# Mutating a nanobody against a DUF3019 protein

The target is a DUF3019 domain-containing protein from Psychrosphaera; the sequence may be just one domain of it.

Target sequence: MQFTFNHAVNRLILGKLSLLLTIFTMSPANAANETLTITPDQCVALTQGQRCYVDATLTWTSPTVGNYCLYSSQQVKPLTCWQLKNSGQFSREFADDKNIIFTLKIENEAAEIATQQLKITWVHQKRGQPRMWWRIF

Starting nanobody: QVQLQESGGGLVQAGGSLRLSCAASGIDLSGFKAAWYRQTPGKQRERIAIIDPAGNTSYVDSVKGRFTISRDDAKNTMYLQMNSLIPEDTAVYYCNLNVELLRVQVQFWGRGTQVTVSS

Here is the predicted structure of the unmutated complex.
Amino acid sequence: MQFTFNHAVNRLILGKLSLLLTIFTMSPANAANETLTITPDQCVALTQGQRCYVDATLTWTSPTVGNYCLYSSQQVKPLTCWQLKNSGQFSREFADDKNIIFTLKIENEAAEIATQQLKITWVHQKRGQPRMWWRIF
Amino acid sequence: QVQLQESGGGLVQAGGSLRLSCAASGIDLSGFKAAWYRQTPGKQRERIAIIDPAGNTSYVDSVKGRFTISRDDAKNTMYLQMNSLIPEDTAVYYCNLNVELLRVQVQFWGRGTQVTVSS
């Protein structure tokens, strides 16, 4: 039967070595970038050309507090804007028969700082061959 | 194969009531978000009532207080109770089932049932 004191001493030495190794494995901090995500990111209809209706949530982050607006390819006006924020969330039912592009912009600026899409796909073409995603079902 | 079948539509006078049914086969309704939509000619479908797997419900303002969505898990059937009907409720009513798998949503529709509210 081994004494617990010997195990405790060895674990303290190993713990200090693990702490040092953790310090050595720290990567340089990456410059944070704006992010834009959508969940779900795909809406599947049964037939090509059918509108697909989905509740989707867009989530964005930025390293900089500022004024941001979220846009979709479906309309000219922004979906919503945030003032003095570095993150935000927007949920709505979206419906389309083609992909919807979402864009995050700084308010009053034309530059797109992040983009994301909601993919609209289908199981069967109106005419022709089934699509590859049908392998899920 | 997943199938949704609506029934209970028809002609009713204003102020009347109808109960729509949506029977499902090939999938259990209780596991997924289900909804009623309606559509008038020349307009997009409008989602009017939702029931989630937990049984929580929500409605658009135009039907709130008049319509009630419910689900009978034993019959695998969803309902829409429609009271105090007005001519503006005239539409094709569709049931809808949303199957969410990770980042993908797959949707299923019934054929629709006509509701006509005469003044």

The site comprises strand residues I38, T39, Q42–A45, C52–D55 and E93, with P40, D41 and R51 in loops. The nanobody pairs its CDR3 backbone with the target's around Q42 and V44, while framework residues meet target Y53 and E93. Numbering is sequential along each chain.

Every structure and effect described here is computed, not measured. All mutations are in the binder, and each design is built from and compared with the incumbent, the best design so far.

## Design 1: Q105→N

Problem: CDR3's Q105 pairs backbones with target Q42 and V44, hydrogen-bonds to Y53's backbone and touches V54. Would Q105→N improve predicted binding?

Solution: No, it is a lateral change, so Q105 stays. The shorter amide loses the Y53 bond but touches target P40. Backbone pairing survives, which may explain the tolerance.

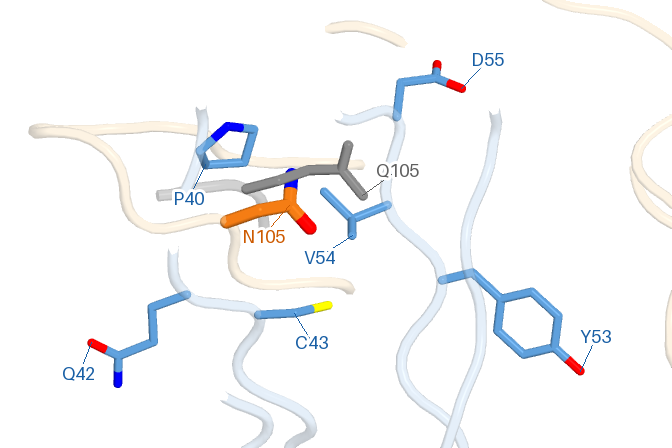
Q105→N near target P40, Q42 and V54, with the old side chain gray, the new one orange and target residues blue. Throughout, dashed lines are the polar contacts of just the one model drawn; the discussion ignores those that don't recur across predictions.

## Design 2: N98→K

Problem: N98, in CDR3, only grazes target Y53. Characterise the predicted outcome of N98→K.

Solution: Greatly improved binding, making this the incumbent. K98 lies against Y53, while binder E100 gains contact with target P40 and binder R103 bonds to target T39. A longer side chain probably covers the aromatic ring better.

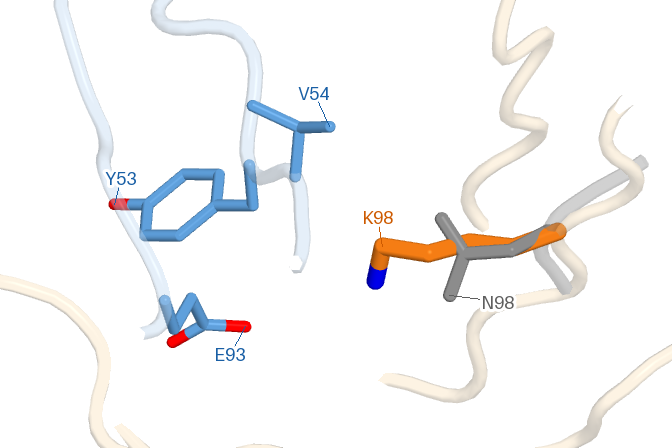
N98→K near target Y53, V54 and E93.

## Design 3: V104→L, Q107→W

Problem: In CDR3, V104 rests on target Q42; Q107 touches target C52 and hydrogen-bonds to the R51 and Y53 backbones. Is predicted binding worse or better with V104→L and Q107→W?

Solution: Much worse, and the incumbent stays. No reliable pose emerges, so contacts cannot explain it. Tryptophan may fit poorly where a slim amide meets backbone, but leucine could contribute.

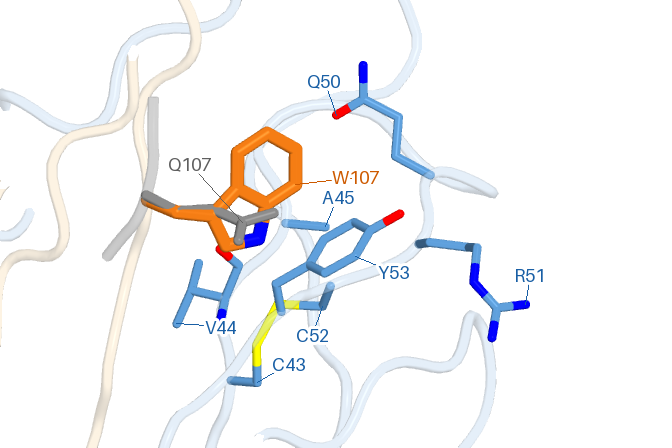
Q107→W near target R51, C52 and Y53.

## Design 4: E100→D, V104→P

Problem: CDR3's E100 touches target P40, and V104 touches target Q42. Is modelled binding impaired by E100→D and V104→P?

Solution: Yes, severely; neither is kept. The complex has no dependable pose. Proline might distort the paired strand, though the mutations' effects cannot be separated.

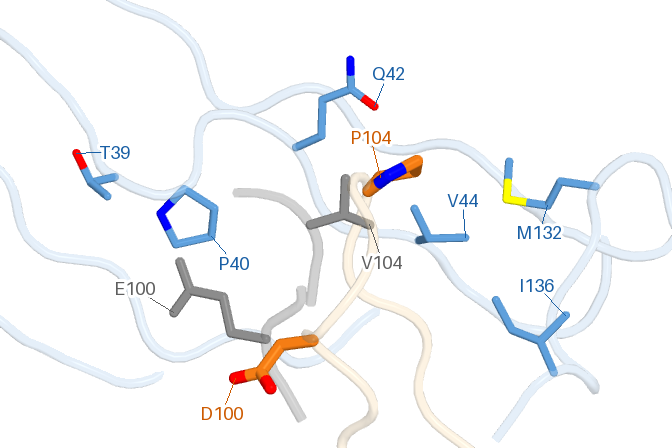
V104→P and E100→D near target P40, Q42 and V44.

## Design 5: E100→I, Q107→Y

Problem: E100 lies against target P40, and Q107 bonds to the target backbone at R51 and Y53. Do E100→I and Q107→Y reduce predicted affinity?

Solution: Yes, sharply; both are dropped. I100 finds no lasting contact. Y107 keeps the Y53 bond but abandons R51 and C52 for target V54 and E93. Binder K98 leaves Y53 for E93, suggesting the new ring disturbs its packing.

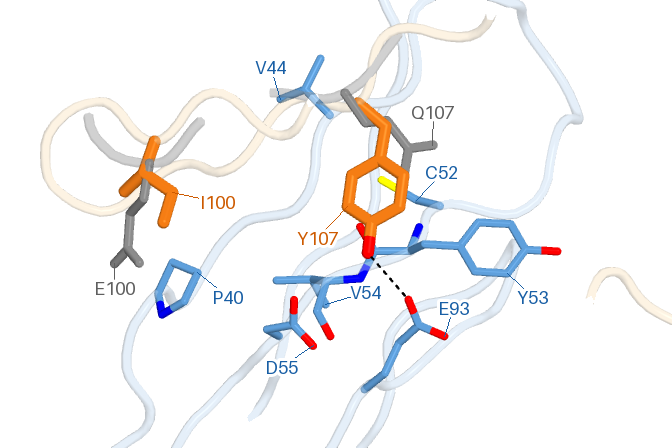
Q107→Y and E100→I near target P40, Y53 and E93.

## Design 6: L101→F, V104→T

Problem: CDR3's L101 touches target F137, and V104 touches target Q42. Would swapping the incumbent for the L101→F, V104→T variant improve predicted binding?

Solution: No, it is a sideways move, and the incumbent stays. F101 makes no consistent contact. T104 still touches Q42 and adds a hydrogen bond; its valine-like shape probably suits the strand.

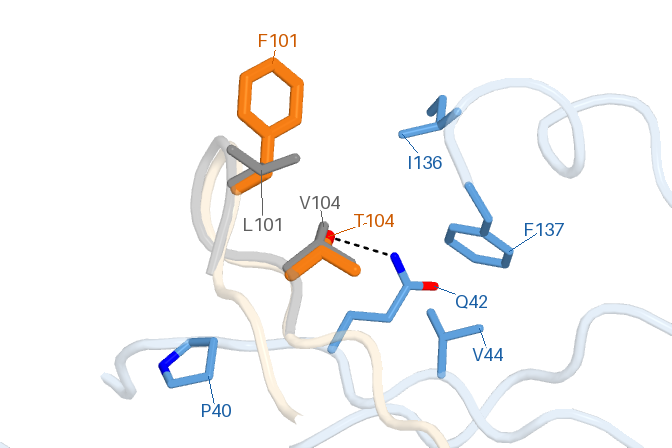
V104→T and L101→F near target Q42 and F137.

## Design 7: R103→H, V104→L

Problem: CDR3's R103 hydrogen-bonds to target I38 and T39, and meets D41 through backbone pairing and a salt bridge. V104 touches target Q42. Characterise the predicted outcome of R103→H with V104→L.

Solution: Impaired binding; neither is kept. L104 still touches Q42, but H103 retains only the backbone bond, and binder E100 leaves target P40. A looser hold on this loop may contribute.

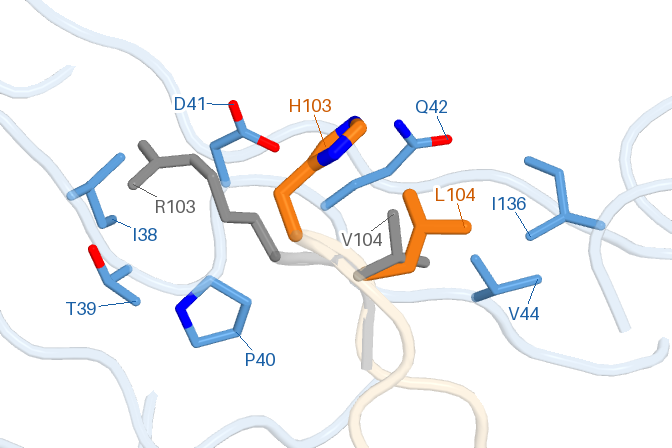
R103→H and V104→L near target T39, D41 and Q42.

## Design 8: G31→L

Problem: G31, in CDR1, has no regular contact with the target. Is predicted binding worse or better with G31→L?

Solution: Neither, so glycine stays. Leucine also finds no steady partner, presumably because this position lies outside the interface.

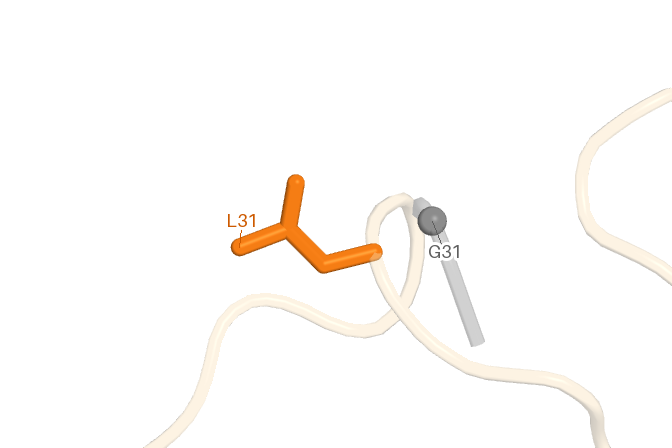
G31→L, with no target residue near enough to draw.

## Design 9: K98→Q

Problem: K98 lies against target Y53. Is modelled binding impaired by K98→Q?

Solution: No, it is about preserved, and K98 remains. Q98 only brushes Y53, and binder Q107 loses its bond to target R51. Positive charge thus seems unnecessary here. Both lysine and glutamine outreach asparagine, but the contacts do not fully explain the tie.

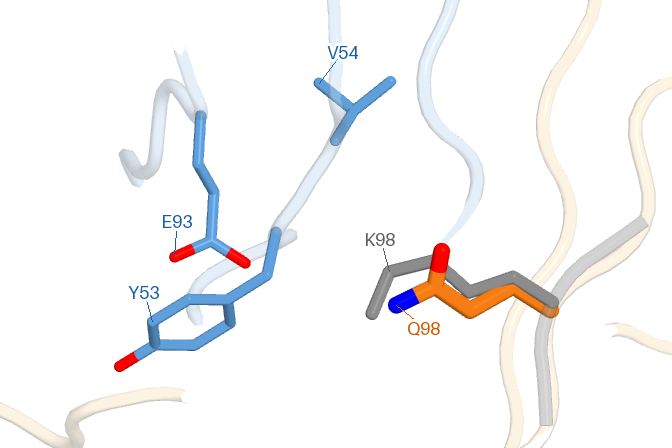
K98→Q near target Y53, V54 and E93.

## Design 10: V104→I, Q107→K

Problem: V104 touches target Q42, and Q107 bonds to the target backbone on either side of C52. Do V104→I and Q107→K reduce predicted affinity?

Solution: Yes, greatly; both are dropped. I104 adds contacts with target V44 and F137, and K107 forms salt bridges with target D55 and E93. But the pose shifts, and framework Y37 loses target Y53 and E93. The new bridges apparently cannot replace the original fit.

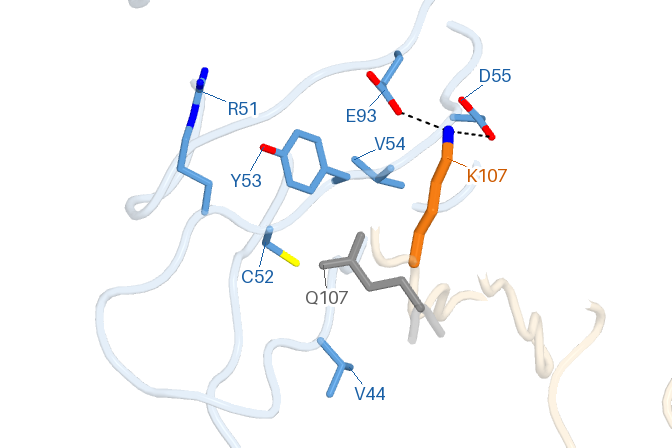
Q107→K near target Y53, D55 and E93.

## Design 11: R103→H, V104→L, Q105→T

Problem: R103 holds target I38, T39 and D41; V104 touches Q42; Q105 bonds to the target's Q42, V44 and Y53 backbones. Would R103→H, V104→L and Q105→T improve predicted binding?

Solution: No, this is a setback, and the incumbent stays. Backbone pairing persists, but H103 loses arginine's side-chain bonds and T105 misses Y53. Binder E100 sits near target D55, a possible repulsion. Threonine does not rescue the pair from design 7.

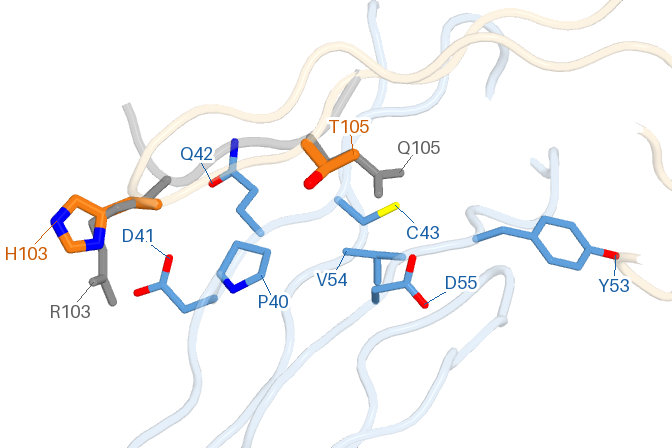
Q105→T and R103→H near target D41, Q42 and V54.

## Design 12: V106→I

Problem: CDR3's V106 touches target V44 and F137. Characterise the predicted outcome of V106→I.

Solution: Essentially unchanged binding, so valine stays. I106 keeps V44 and loses F137, suggesting that V44 is the more important hydrophobic partner.

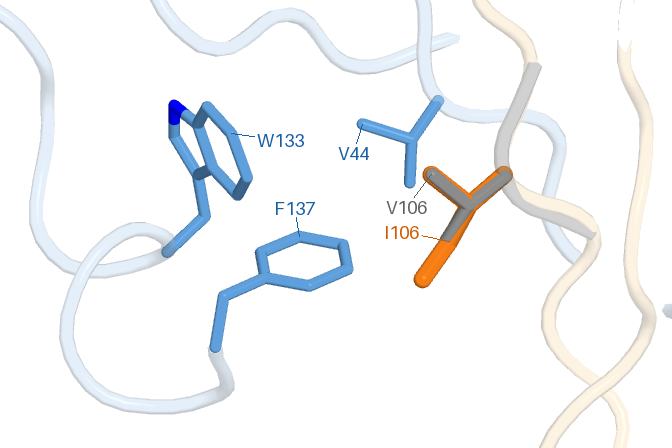
V106→I near target V44, W133 and F137.

## Design 13: V104→L, Q105→L

Problem: V104 rests on target Q42, while Q105 touches target V54 and bonds to Y53's backbone. Is predicted binding worse or better with V104→L and Q105→L?

Solution: Worse; neither is kept. L104 adds target V44, and L105 adds P40 and C43. However, L105 lacks the Y53 bond, and binder R103 releases target I38 and T39. The extra hydrophobic bulk may unsettle the strand.

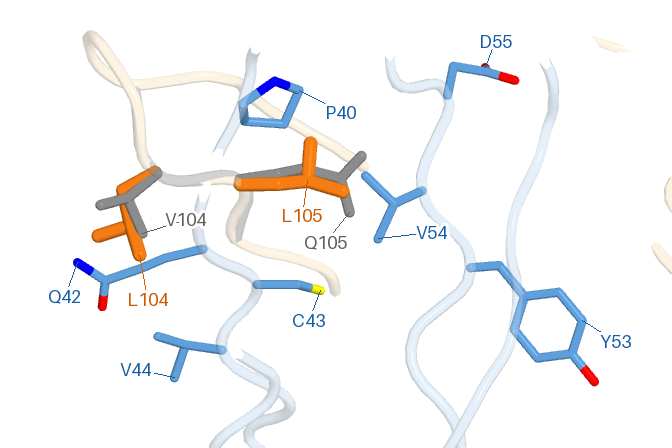
Q105→L and V104→L near target Q42, C43 and V44.

## Design 14: V104→L, V106→T

Problem: V104 touches target Q42, and V106 touches target V44 and F137. Is modelled binding impaired by V104→L and V106→T?

Solution: Yes, and the incumbent stays. L104 reaches V44, while T106 trades packing there for a hydrogen bond to its backbone. Contacts with target I38, T39 and P40 disappear. Leucine at 104 is a recurring suspect, though the more polar 106 could also matter.

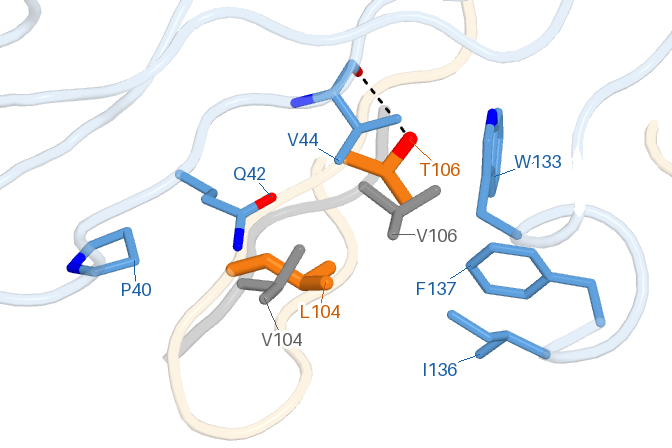
V104→L and V106→T near target Q42, V44 and F137.

## Design 15: E100→V, R103→H, Q105→I

Problem: E100 touches target P40, R103 holds I38, T39 and D41, and Q105 bonds to target Y53's backbone. Do E100→V, R103→H and Q105→I reduce predicted affinity?

Solution: Yes, steeply; none is kept. V100 has no stable contact and H103 makes only backbone bonds. I105 touches target P40, C43 and V54 but loses the Y53 bond. The combined loss of polar contacts may be responsible.

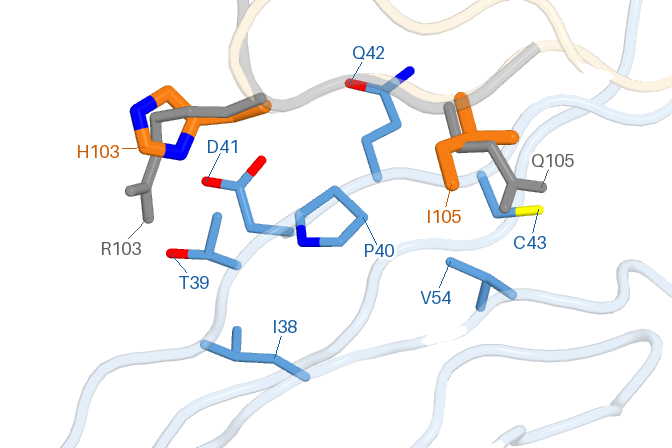
Q105→I and R103→H near target P40, D41 and V54.

## Design 16: L101→F, V104→I, F108→Q

Problem: L101 touches target F137, V104 touches Q42, and CDR3's F108 skims target L46. Would L101→F, V104→I and F108→Q improve predicted binding?

Solution: No, the result is level and the incumbent stays. F101 and I104 keep their partners. Q108 rests on L46 and bonds to target T47 and Q50, perhaps offset by binder Q105 losing target Y53 and V54. Isoleucine's tolerance here points to Q107→K as the likelier problem in design 10.

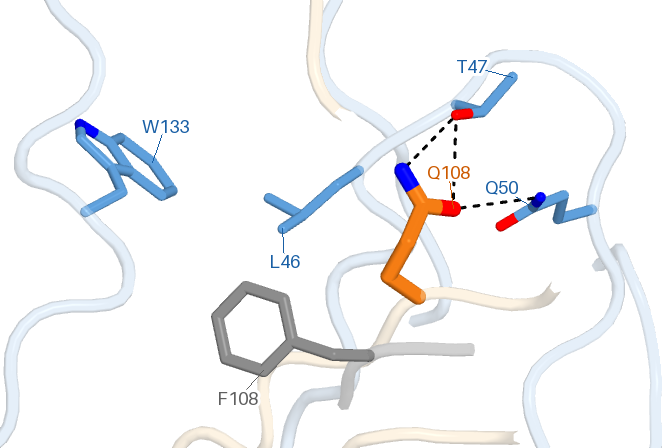
F108→Q near target L46, T47 and Q50.

## Design 17: D28→I, R103→N, Q105→N

Problem: CDR1's D28 has no regular target contact. R103 holds target I38, T39 and D41, and Q105 bonds to the Q42, V44 and Y53 backbones. Characterise the predicted outcome of D28→I, R103→N and Q105→N.

Solution: Improved binding; all three enter the incumbent. I28 has no steady partner, and N105 keeps the strand pairing but loses Y53. N103 touches target T39 and P40 and bonds to D41 through backbone and side chain. A compact amide may suit this loop, making the salt bridge dispensable, but no mutation earns sole credit.

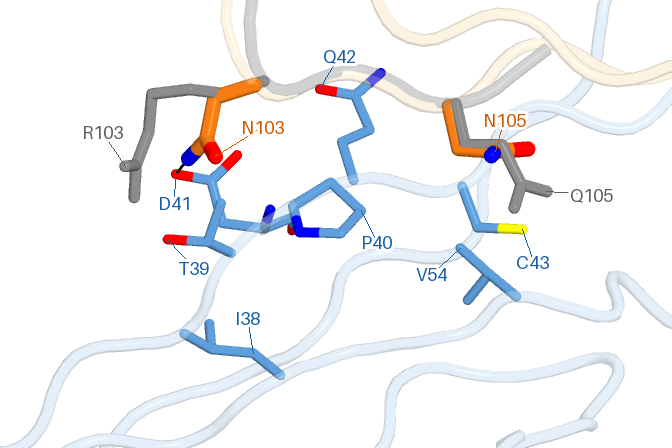
Q105→N and R103→N near target T39, P40 and D41.

## Design 18: E100→V, V106→F

Problem: E100 touches target P40, and V106 touches target V44. Is predicted binding worse or better with E100→V and V106→F?

Solution: Better, and both are kept. Each retains its partner, and binder N105 gains target C43 and the Y53 backbone bond, though binder Q107 loses backbone pairing with V44. Nonpolar side chains plausibly suit P40 and V44. Since V100 also appears in design 15, any benefit from it seems to depend on its neighbours.

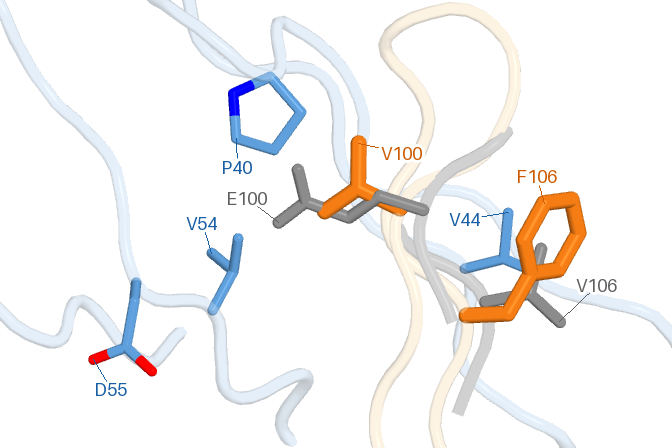
V106→F and E100→V near target P40 and V44.

## What the target wants

Design 18 is the best overall and is predicted to bind far better than the start, with a confidently modelled interface. It carries D28→I, N98→K, E100→V, R103→N, Q105→N and V106→F.

Final sequence: QVQLQESGGGLVQAGGSLRLSCAASGIILSGFKAAWYRQTPGKQRERIAIIDPAGNTSYVDSVKGRFTISRDDAKNTMYLQMNSLIPEDTAVYYCNLKVVLLNVNFQFWGRGTQVTVSS

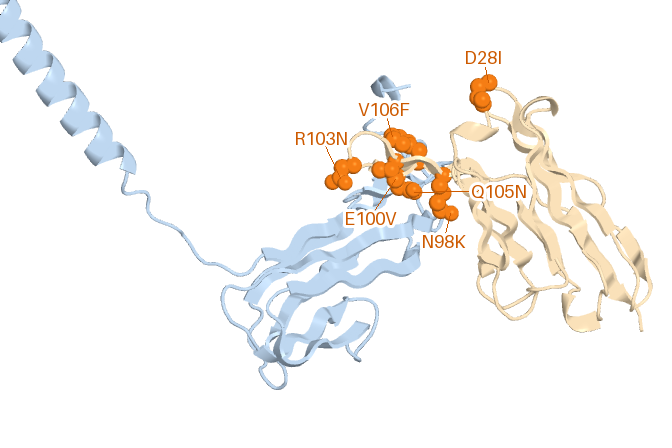
The final complex, target pale blue and binder pale orange, with side chains that differ from the start as orange spheres.

The predictions favor a CDR3 whose backbone pairs with target D41, Q42 and V44. Around it, binder Y37 and W109 rest on target Y53, while binder K33 and R47 meet the acidic patch of target D55 and E93; these four are never mutated.

The clearest preference is a longer side chain at binder 98, beside target Y53: lysine or glutamine rather than asparagine. The predictions also favor glutamine at 107 to bond with the target backbone, amides at 103 and 105, and a residue branched near the backbone (valine, threonine or isoleucine) at 104. Valine at 100 and phenylalanine at 106 do well together against target P40 and V44.

They disfavor large aromatics or lysine at 107, leucine or proline at 104, histidine at 103, and leucine or isoleucine at 105, though each appears only alongside other mutations. Added salt bridges or packing bring no predicted benefit when they come at the cost of the existing fit.